The target is a RelE/ParE family toxin of a type II toxin-antitoxin system from Thalassobaculum sp.

Target sequence: MNGRAYKVVENTEVLSDYVAIAGHITRWTGDLALADRTVDAIRDFIKSLGTLPHREVPRDDLHPALRLIPFGKRTVIAYEIDEDGGVVTVLRVFYGGQDYEAVVR

Starting nanobody, numbered sequentially: EVQLVESGGGVVQPGGSLRLSCVASRISSGLIILAWYRQTPGNQRDWLATILSETTISYADSVKGRFTVSRDNAKNTVYLQMNSLRPEDTALYYCRDPLRGYWGQGTLVTVSS

A model of the two together, with the target as the first chain:
């Protein structure tokens, strides 16, 4: 069962997640360009889920068909796979999975 | 590291209600994802509910319609409103950060006549 292509869609809440991520990075670093590049990289990675959606730890125990996949050190993408419909739906994008304040003294 | 503290447990009669709280500390971006579990003696912890966002919430069939999860981001708190309680709901109730794998200490709920 190689290489099935899935349509990737994002829930409306994901737009708010991108805005929050960009705002967090801008407030923490003062760097708007870094914030933009970070969100763009996440969006590019999300597009790749259309071809490689099964590389993660399943978390059906938390939500039906839930998948969680890390991206880089600070991002986790929550999505679900509709196998019959061939659709990957991105539910949320979480950023700051490690608490910066806890890591920095 | 995130610390999770549950509260609001107690003794209640069948048909009663309780609201549990889970307060998270040591997180700069607020609560991200949180799940509720319960455990009876001699059994594994049973999943009850997950909150991914205010609009994306899942419930186990055994509690759907009776339990409601909500959150207050300003207080870094997630609530479990438990209505129409039954003796079988007697358990130690836990909140969990499933991304980081942390558990709270638990709060005891006893439903007895």
């Amino acid at each position: 069962m190689n290489g099935r292509a899935y349509k990737v869609v994002e829930n409306t809440e994901v737009l708010s997640d991108y805005v929050a991520i960009a705002g967090h990075i801008t407030r923490w670093t003062g760097d708007l360009a870094l914030a933009d590049r970070t969100v763009d990289a996440i969006r590019d990675f999300i597009k790749s889920l259309g071809t490689l959606p099964h590389r993660e730890v399943p978390r059906d125990d938390l939500h039906p068909a839930l998948r969680l996949i890390p991206f880089g050190k600070r991002t986790v993408i929550a999505y679900e796979i509709d196998e019959d419909g061939g659709v990957v739906t991105v539910l949320r994008v979480f950023y700051g999975g490690q608490d910066y304040e806890a890591v920095v003294r | 590291e995130v610390q999770l503290v549950e509260s609001g447990g107690g003794v209640v009669q069948p048909g009663g209600s309780l609201r549990l709280s889970c307060v998270a500390s040591r997180i700069s971006s607020g609560l991200i994802i949180l799940a509720w579990y319960r455990q009876t003696p001699g059994n594994q912890r049973d999943w009850l509910a997950t909150i991914l966002s205010e609009t994306t919430i899942s419930y186990a069939d055994s509690v759907k319609g009776r339990f409601t999860v909500s959150r207050d981001n300003a207080k870094n708190t997630v609530y479990l409103q438990m209505n129409s309680l039954r003796p079988e709901d007697t358990a130690l109730y836990y909140c969990r950060d499933p991304l980081r794998g942390y558990w709270g200490q638990g709060t005891l709920v006893t439903v007895s006549s």

Every structure and outcome here comes from computation, with nothing measured in the laboratory.

Problem 1. What does L52->Q do in the nanobody's CDR2?

Solution. It is predicted to impair binding. L52 rests against target H63, and its backbone hydrogen-bonds to target R92. With glutamine, no reliable pose emerges. That backbone bond needs no particular side chain, so the likelier cost is losing leucine's nonpolar surface.

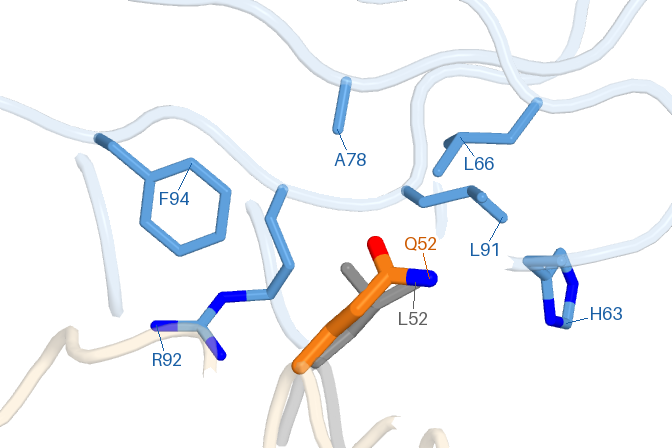
L52->Q is overlaid on the earlier pose near target H63 and R92, with the old side chain gray, the new one orange and target residues blue. Here and below, any dashes link polar atoms that lie close in one sampled model; a bond that most other predictions lack is treated as absent in the text.

Problem 2. How does I33->D in CDR1 fare?

Solution. It ranks lower. I33 lies against target F94, whereas the aspartate variant cannot be placed confidently. A charged group probably makes a poor partner for that nonpolar ring.

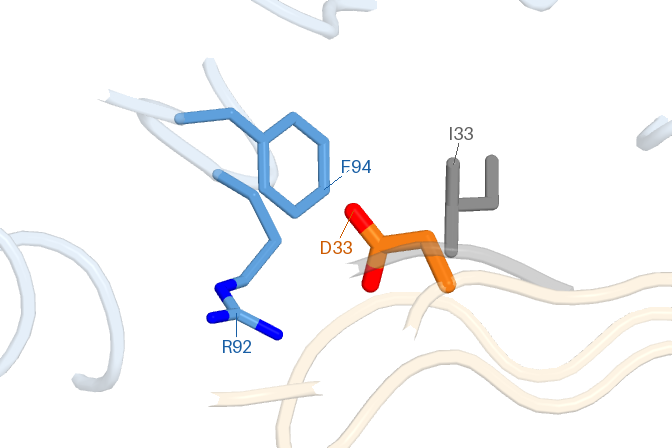
I33->D is overlaid on the earlier pose beside target R92 and F94.

Problem 3. What follows from I27->Q with I33->T, both in CDR1?

Solution. The pair brings a predicted loss, and the binding mode becomes uncertain. I27 has no lasting contact, while I33 meets target F94. The smaller, more polar threonine is the likelier cause, though the mutations are not separated.

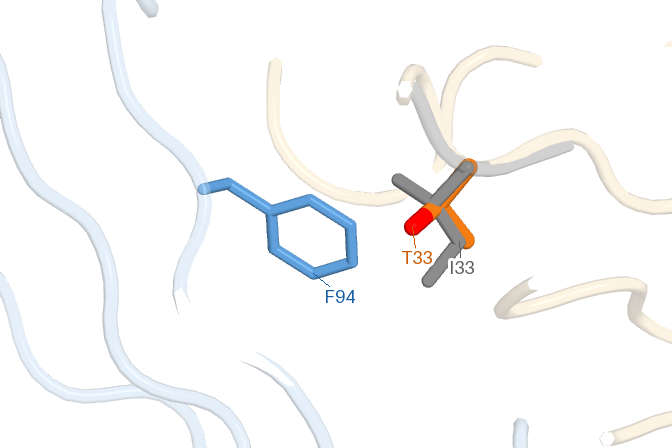
I33->T is overlaid on the earlier pose beside target F94.

Problem 4. What is the effect of T50->M in CDR2?

Solution. The variant is predicted to bind more weakly. T50 touches target L62 and hydrogen-bonds to its backbone. Methionine yields no dependable pose, perhaps because it is too long for this spot and lacks a hydroxyl.

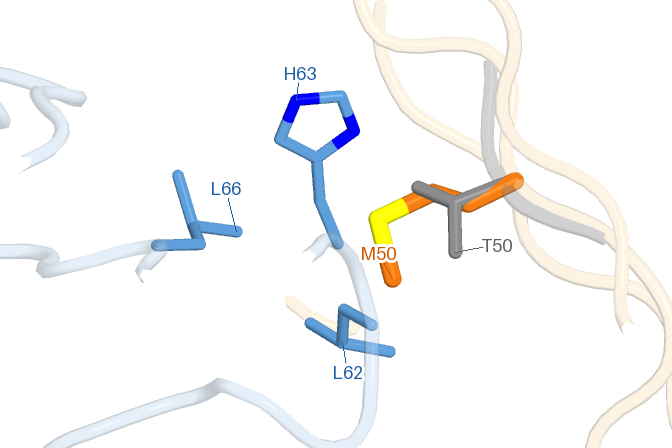
T50->M is overlaid on the earlier pose near target L62, H63 and L66.

Problem 5. Does L99->I in CDR3 matter?

Solution. It is predicted to destabilize the complex. L99 nestles against target V76 and F94, but its isomer leaves the pose unresolved. Both are hydrophobic, so shape probably matters: isoleucine branches closer to the backbone.

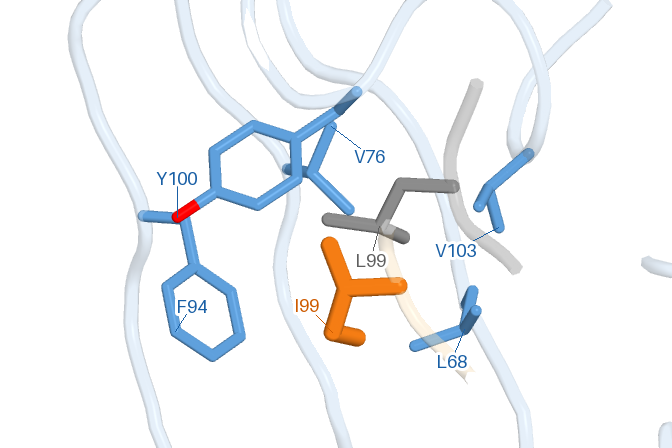
L99->I is shown with target L68, V76 and F94.

Problem 6. How do T55->S and S58->K in CDR2 fare together?

Solution. They rank higher and become the current lead. S55 keeps threonine's hydrogen bond to target E13. S58 touches and hydrogen-bonds to target H63, whereas K58 forms a salt bridge with target E80. The pose shifts, bringing binder L52 onto target L91 and binder T50 off target L62. The new charge pair plausibly helps, but neither mutation is tested alone.

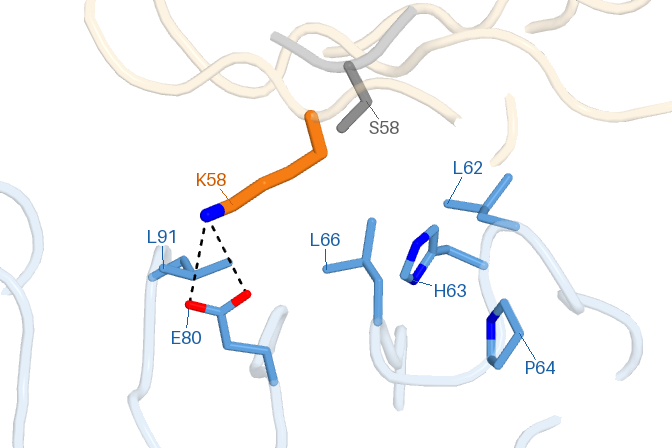
S58->K is shown with target H63, E80 and L91.

Problem 7. What does I32->W in CDR1 do?

Solution. The ranking is essentially unchanged, so the current lead stays. I32 contacts target F94, and tryptophan extends to Y95 as well, while binder W47 picks up target D61. Extra aromatic surface here apparently adds little.

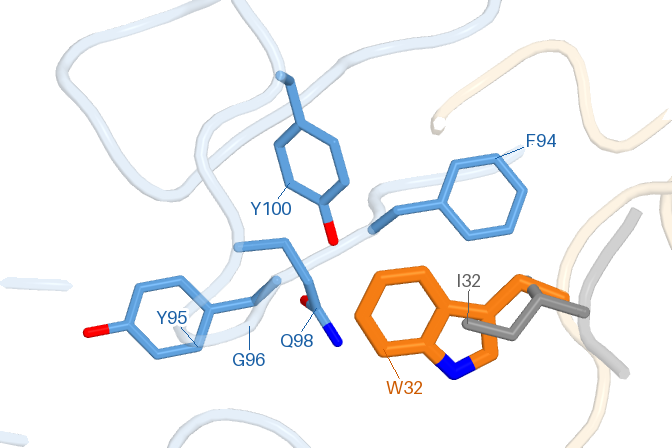
I32->W is shown with target F94, Y95 and Y100.

Problem 8. What about Y59->Q in CDR2?

Solution. It is predicted to be neutral and is not kept. Neither side chain engages the target steadily, which may explain the tolerance. Binder S53 gains contact with target R92, and binder R100 a salt bridge with target D99, to no evident benefit.

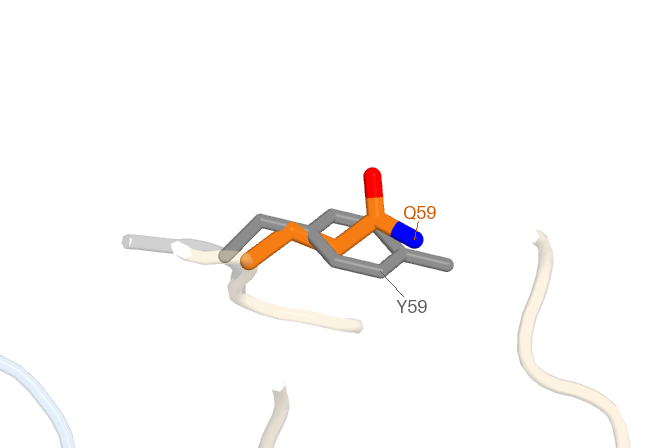
Y59->Q is shown with no target residue close enough to draw.

Problem 9. What happens with L52->A in CDR2 and L99->P in CDR3?

Solution. The predicted loss is large, and no credible pose remains. In the current lead, L52 covers target L66, L91 and F94, while L99 covers V76 and F94. Alanine removes most of one side chain and proline constrains the other loop, so either could be responsible.

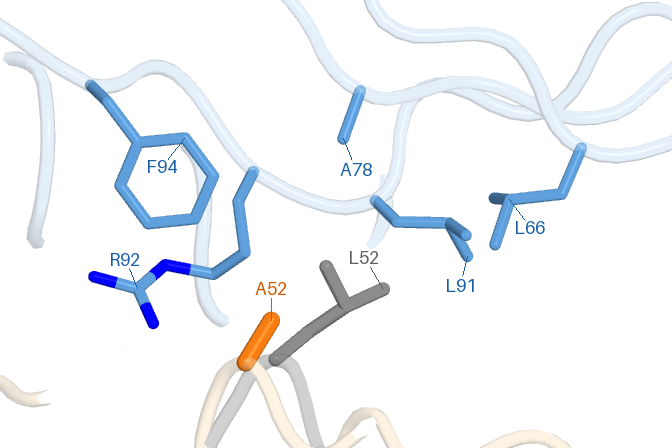
L52->A is overlaid on the earlier pose near target L66, L91 and F94.

Problem 10. How does L99->I fare in the current lead?

Solution. It ranks far lower. Leucine's fit against target V76 and F94 again gives way to an uncertain pose. The same direction in two backgrounds strengthens the inference that this site wants leucine's shape.

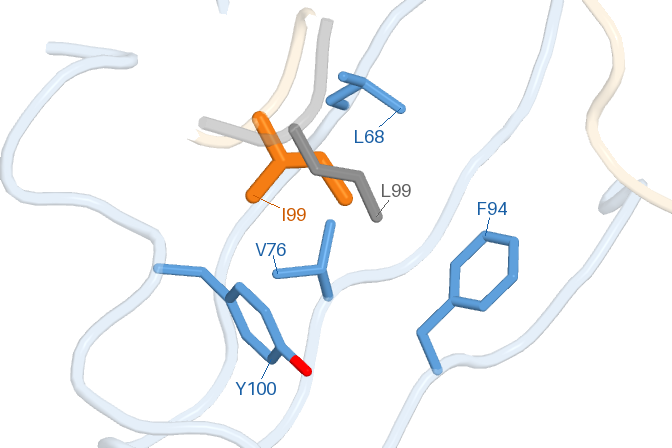
L99->I is shown with target V76, F94 and Y100.

Problem 11. What does T56->I in CDR2 do?

Solution. It is predicted to improve binding and is carried forward. T56 hydrogen-bonds to target E13 and touches L91, and isoleucine retains only the L91 contact. A moderately larger nonpolar group seems to suit that leucine. As the pose shifts, binder W47 meets target D61, binder T50 regains its bond to target L62's backbone, and binder I32 leaves target F94.

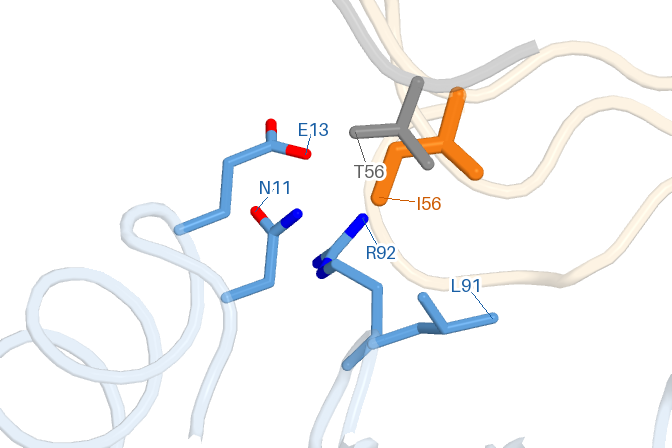
T56->I is shown with target E13, L91 and R92.

Problem 12. What comes of I27->G with S28->R in CDR1?

Solution. They rank about level with the current lead, which stands. G27 loses isoleucine's contact with target D99, while R28, replacing an unengaged serine, forms a salt bridge to it. The pose moves: binder I32 regains target F94, but binder Y37 and W47 let go of target D61. These exchanges may cancel out.

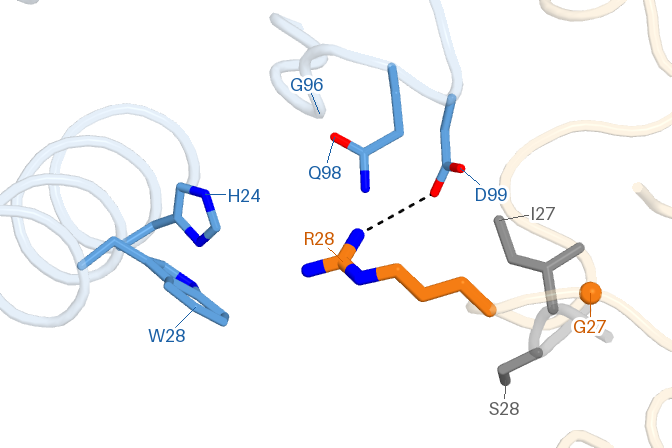
S28->R and I27->G are shown near target Q98 and D99, with the old binder laid onto the new pose.

Problem 13. How does S28->E in CDR1 compare?

Solution. There is no appreciable predicted change, and it is not adopted. Neither serine nor glutamate holds a target contact, suggesting a tolerant position. Binder L33's predecessor is not needed to explain this; the only contact lost is between binder I33 and target L68.

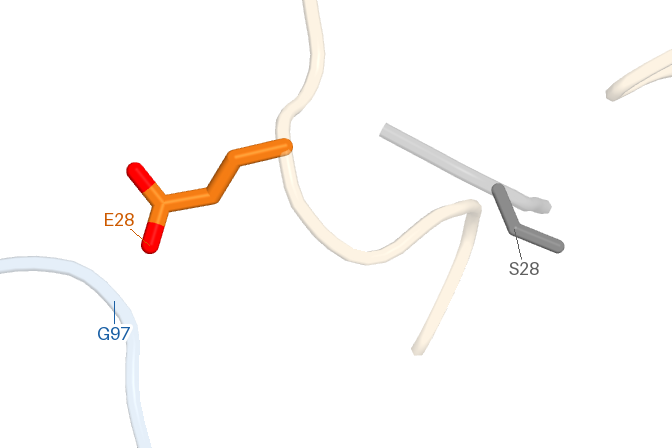
S28->E is shown near target G97, with the old binder laid onto the new pose.

Problem 14. What results from S28->G in CDR1 with R96->F in CDR3?

Solution. The pair is predicted to impair binding. Position 28 stays out of contact. R96 sits near the like-charged target R59 but forms a salt bridge with target D61, whereas phenylalanine only grazes R59. The pose shifts, and binder W47 also loses target D61. The lost bridge may outweigh any relief from repulsion, though glycine could contribute.

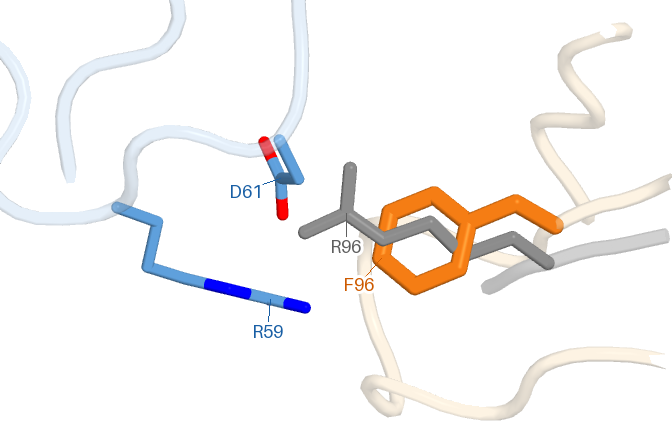
R96->F is shown with target R59 and D61.

Problem 15. How do L52->F and K58->R in CDR2 fare?

Solution. They rank lower. F52 keeps target L91 and the backbone bond to R92, but trades L66 and F94 for A78. R58 preserves the bridge to target E80 while moving from H63 to L66. Binder W47 and T50 lose their hydrogen bonds to target L62's backbone. The bulkier pair may push the nanobody out of register.

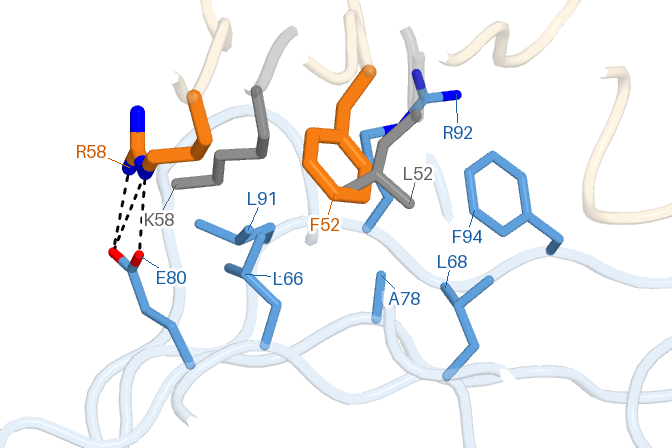
L52->F and K58->R are shown with target L66, A78, E80, L91 and F94.

Problem 16. What do R26->W in CDR1 and I56->S in CDR2 do?

Solution. The variant is predicted to bind more weakly. R26 brushes target D99, A102 and V103, while tryptophan makes no lasting contact. S56 gives up isoleucine's hold on target L91 and merely skims E13. In the shifted pose, binder L52 leaves L91 too. Uncovering that leucine is a plausible cause, though it is not isolated.

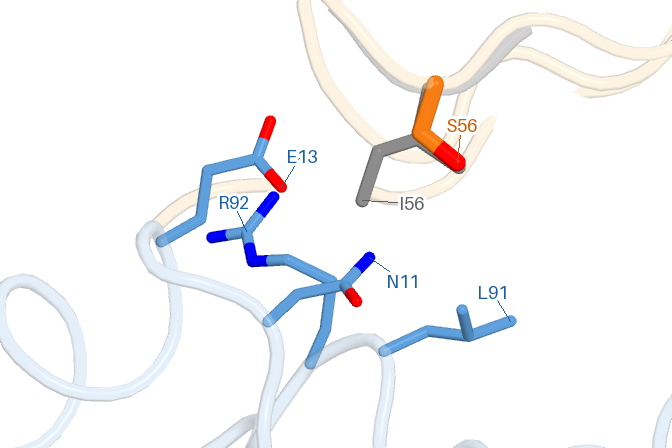
I56->S is shown with target E13 and L91.

Problem 17. What follows from G30->R with I32->Q in CDR1?

Solution. A predicted gain makes this the current lead. G30 is marginally in contact with target R92, and R30 just as marginally with target D99. Q32 settles against target F94, which I32 now only brushes. Binder I56 gains target R92, binder L52 loses target L91, and binder R96 no longer sits close to target R59. Better packing or favorable charge could help, but neither mutation can be credited alone.

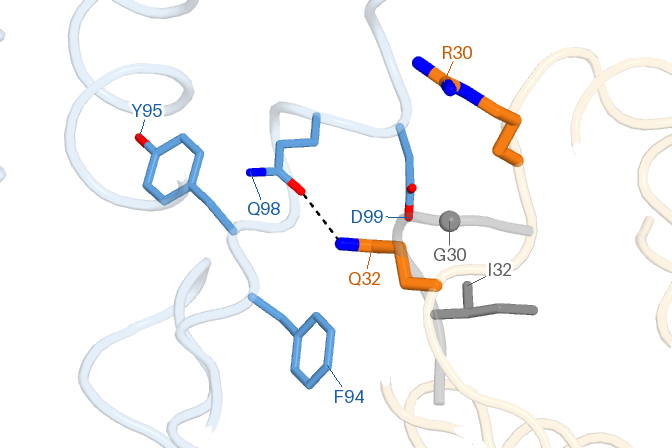
I32->Q and G30->R are shown with target F94, Y95 and D99.

Problem 18. What does I33->L in CDR1 do?

Solution. It is predicted to stabilize the complex and is kept. Both isomers contact target L68 and F94, so the contacts say little about why. Binder L52 returns to target L91, although binder R96 again approaches target R59. Given the aspartate and threonine trials, this site seems to want a nonpolar side chain, with leucine fitting better.

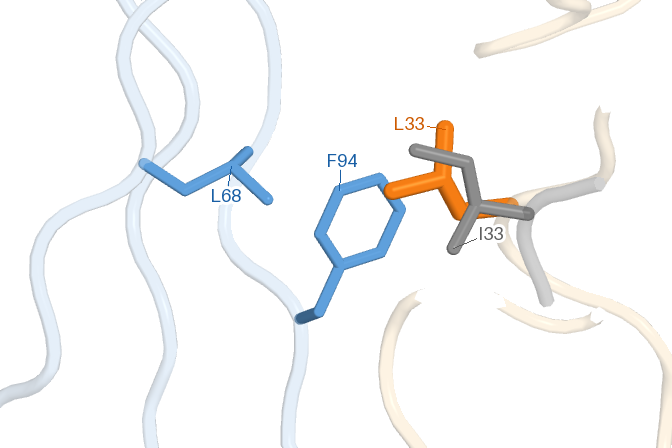
I33->L is shown with target L68 and F94.

Problem 19. How does I56->F in CDR2 fare?

Solution. It ranks far lower. I56 lies against target E13 and L91, while phenylalanine keeps only L91. That small difference hardly explains so large a drop. Alongside threonine and serine, it suggests a site that favors a medium-sized aliphatic group and accommodates a ring poorly.

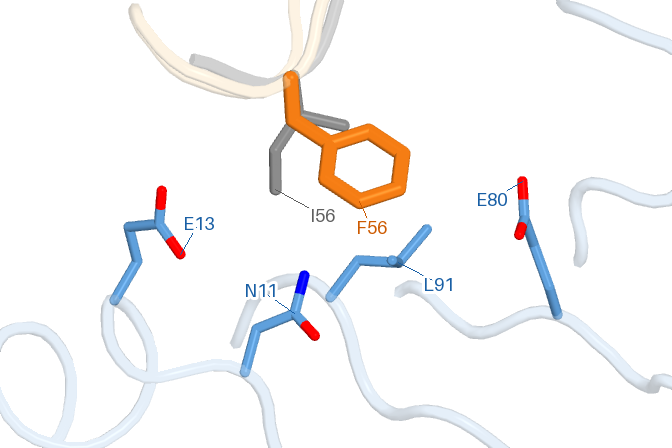
I56->F is shown with target E13, E80 and L91.

The best design comes from trial 18 and ranks far above the start, with a confidently predicted interface. It carries G30->R, I32->Q, I33->L, T55->S, T56->I and S58->K.

Final nanobody: EVQLVESGGGVVQPGGSLRLSCVASRISSRLQLLAWYRQTPGNQRDWLATILSESIIKYADSVKGRFTVSRDNAKNTVYLQMNSLRPEDTALYYCRDPLRGYWGQGTLVTVSS

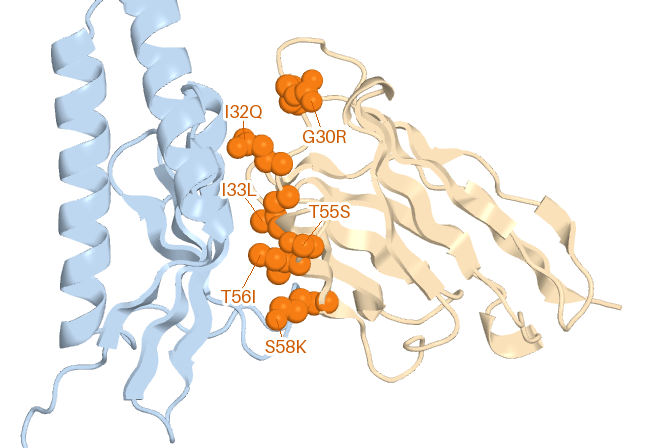
The final complex is shown with the target pale blue, the binder pale orange and the changed side chains as orange spheres.

Against this target, the predictions favor closely fitted aliphatic side chains on its hydrophobic strands. Binder L33 covers target L68 and F94, binder L99 covers target V76, F94 and Y100, binder L52 meets target L66 and L91, and binder I56 also meets L91.

Polar contacts surround this core. The small hydroxyl side chains of binder S53 and S55 hydrogen-bond to target E13, and binder Q32 lies on target F94 and bonds to Y100. Positive charges at binder K58 and R96 pair with target E80 and D61. Binder Y37, W47, T50 and P98 hold the target loop from D61 to P64.

The predictions disfavor polar replacements at binder positions 33 and 52, methionine at 50, phenylalanine at 56 and isoleucine at 99. Shrinking 52 or 56, enlarging 52 and removing the charge at 96 also look unfavorable, though these are seen only in paired mutations. Binder positions 28 and 59 appear tolerant, and extra contacts alone do not ensure a predicted gain.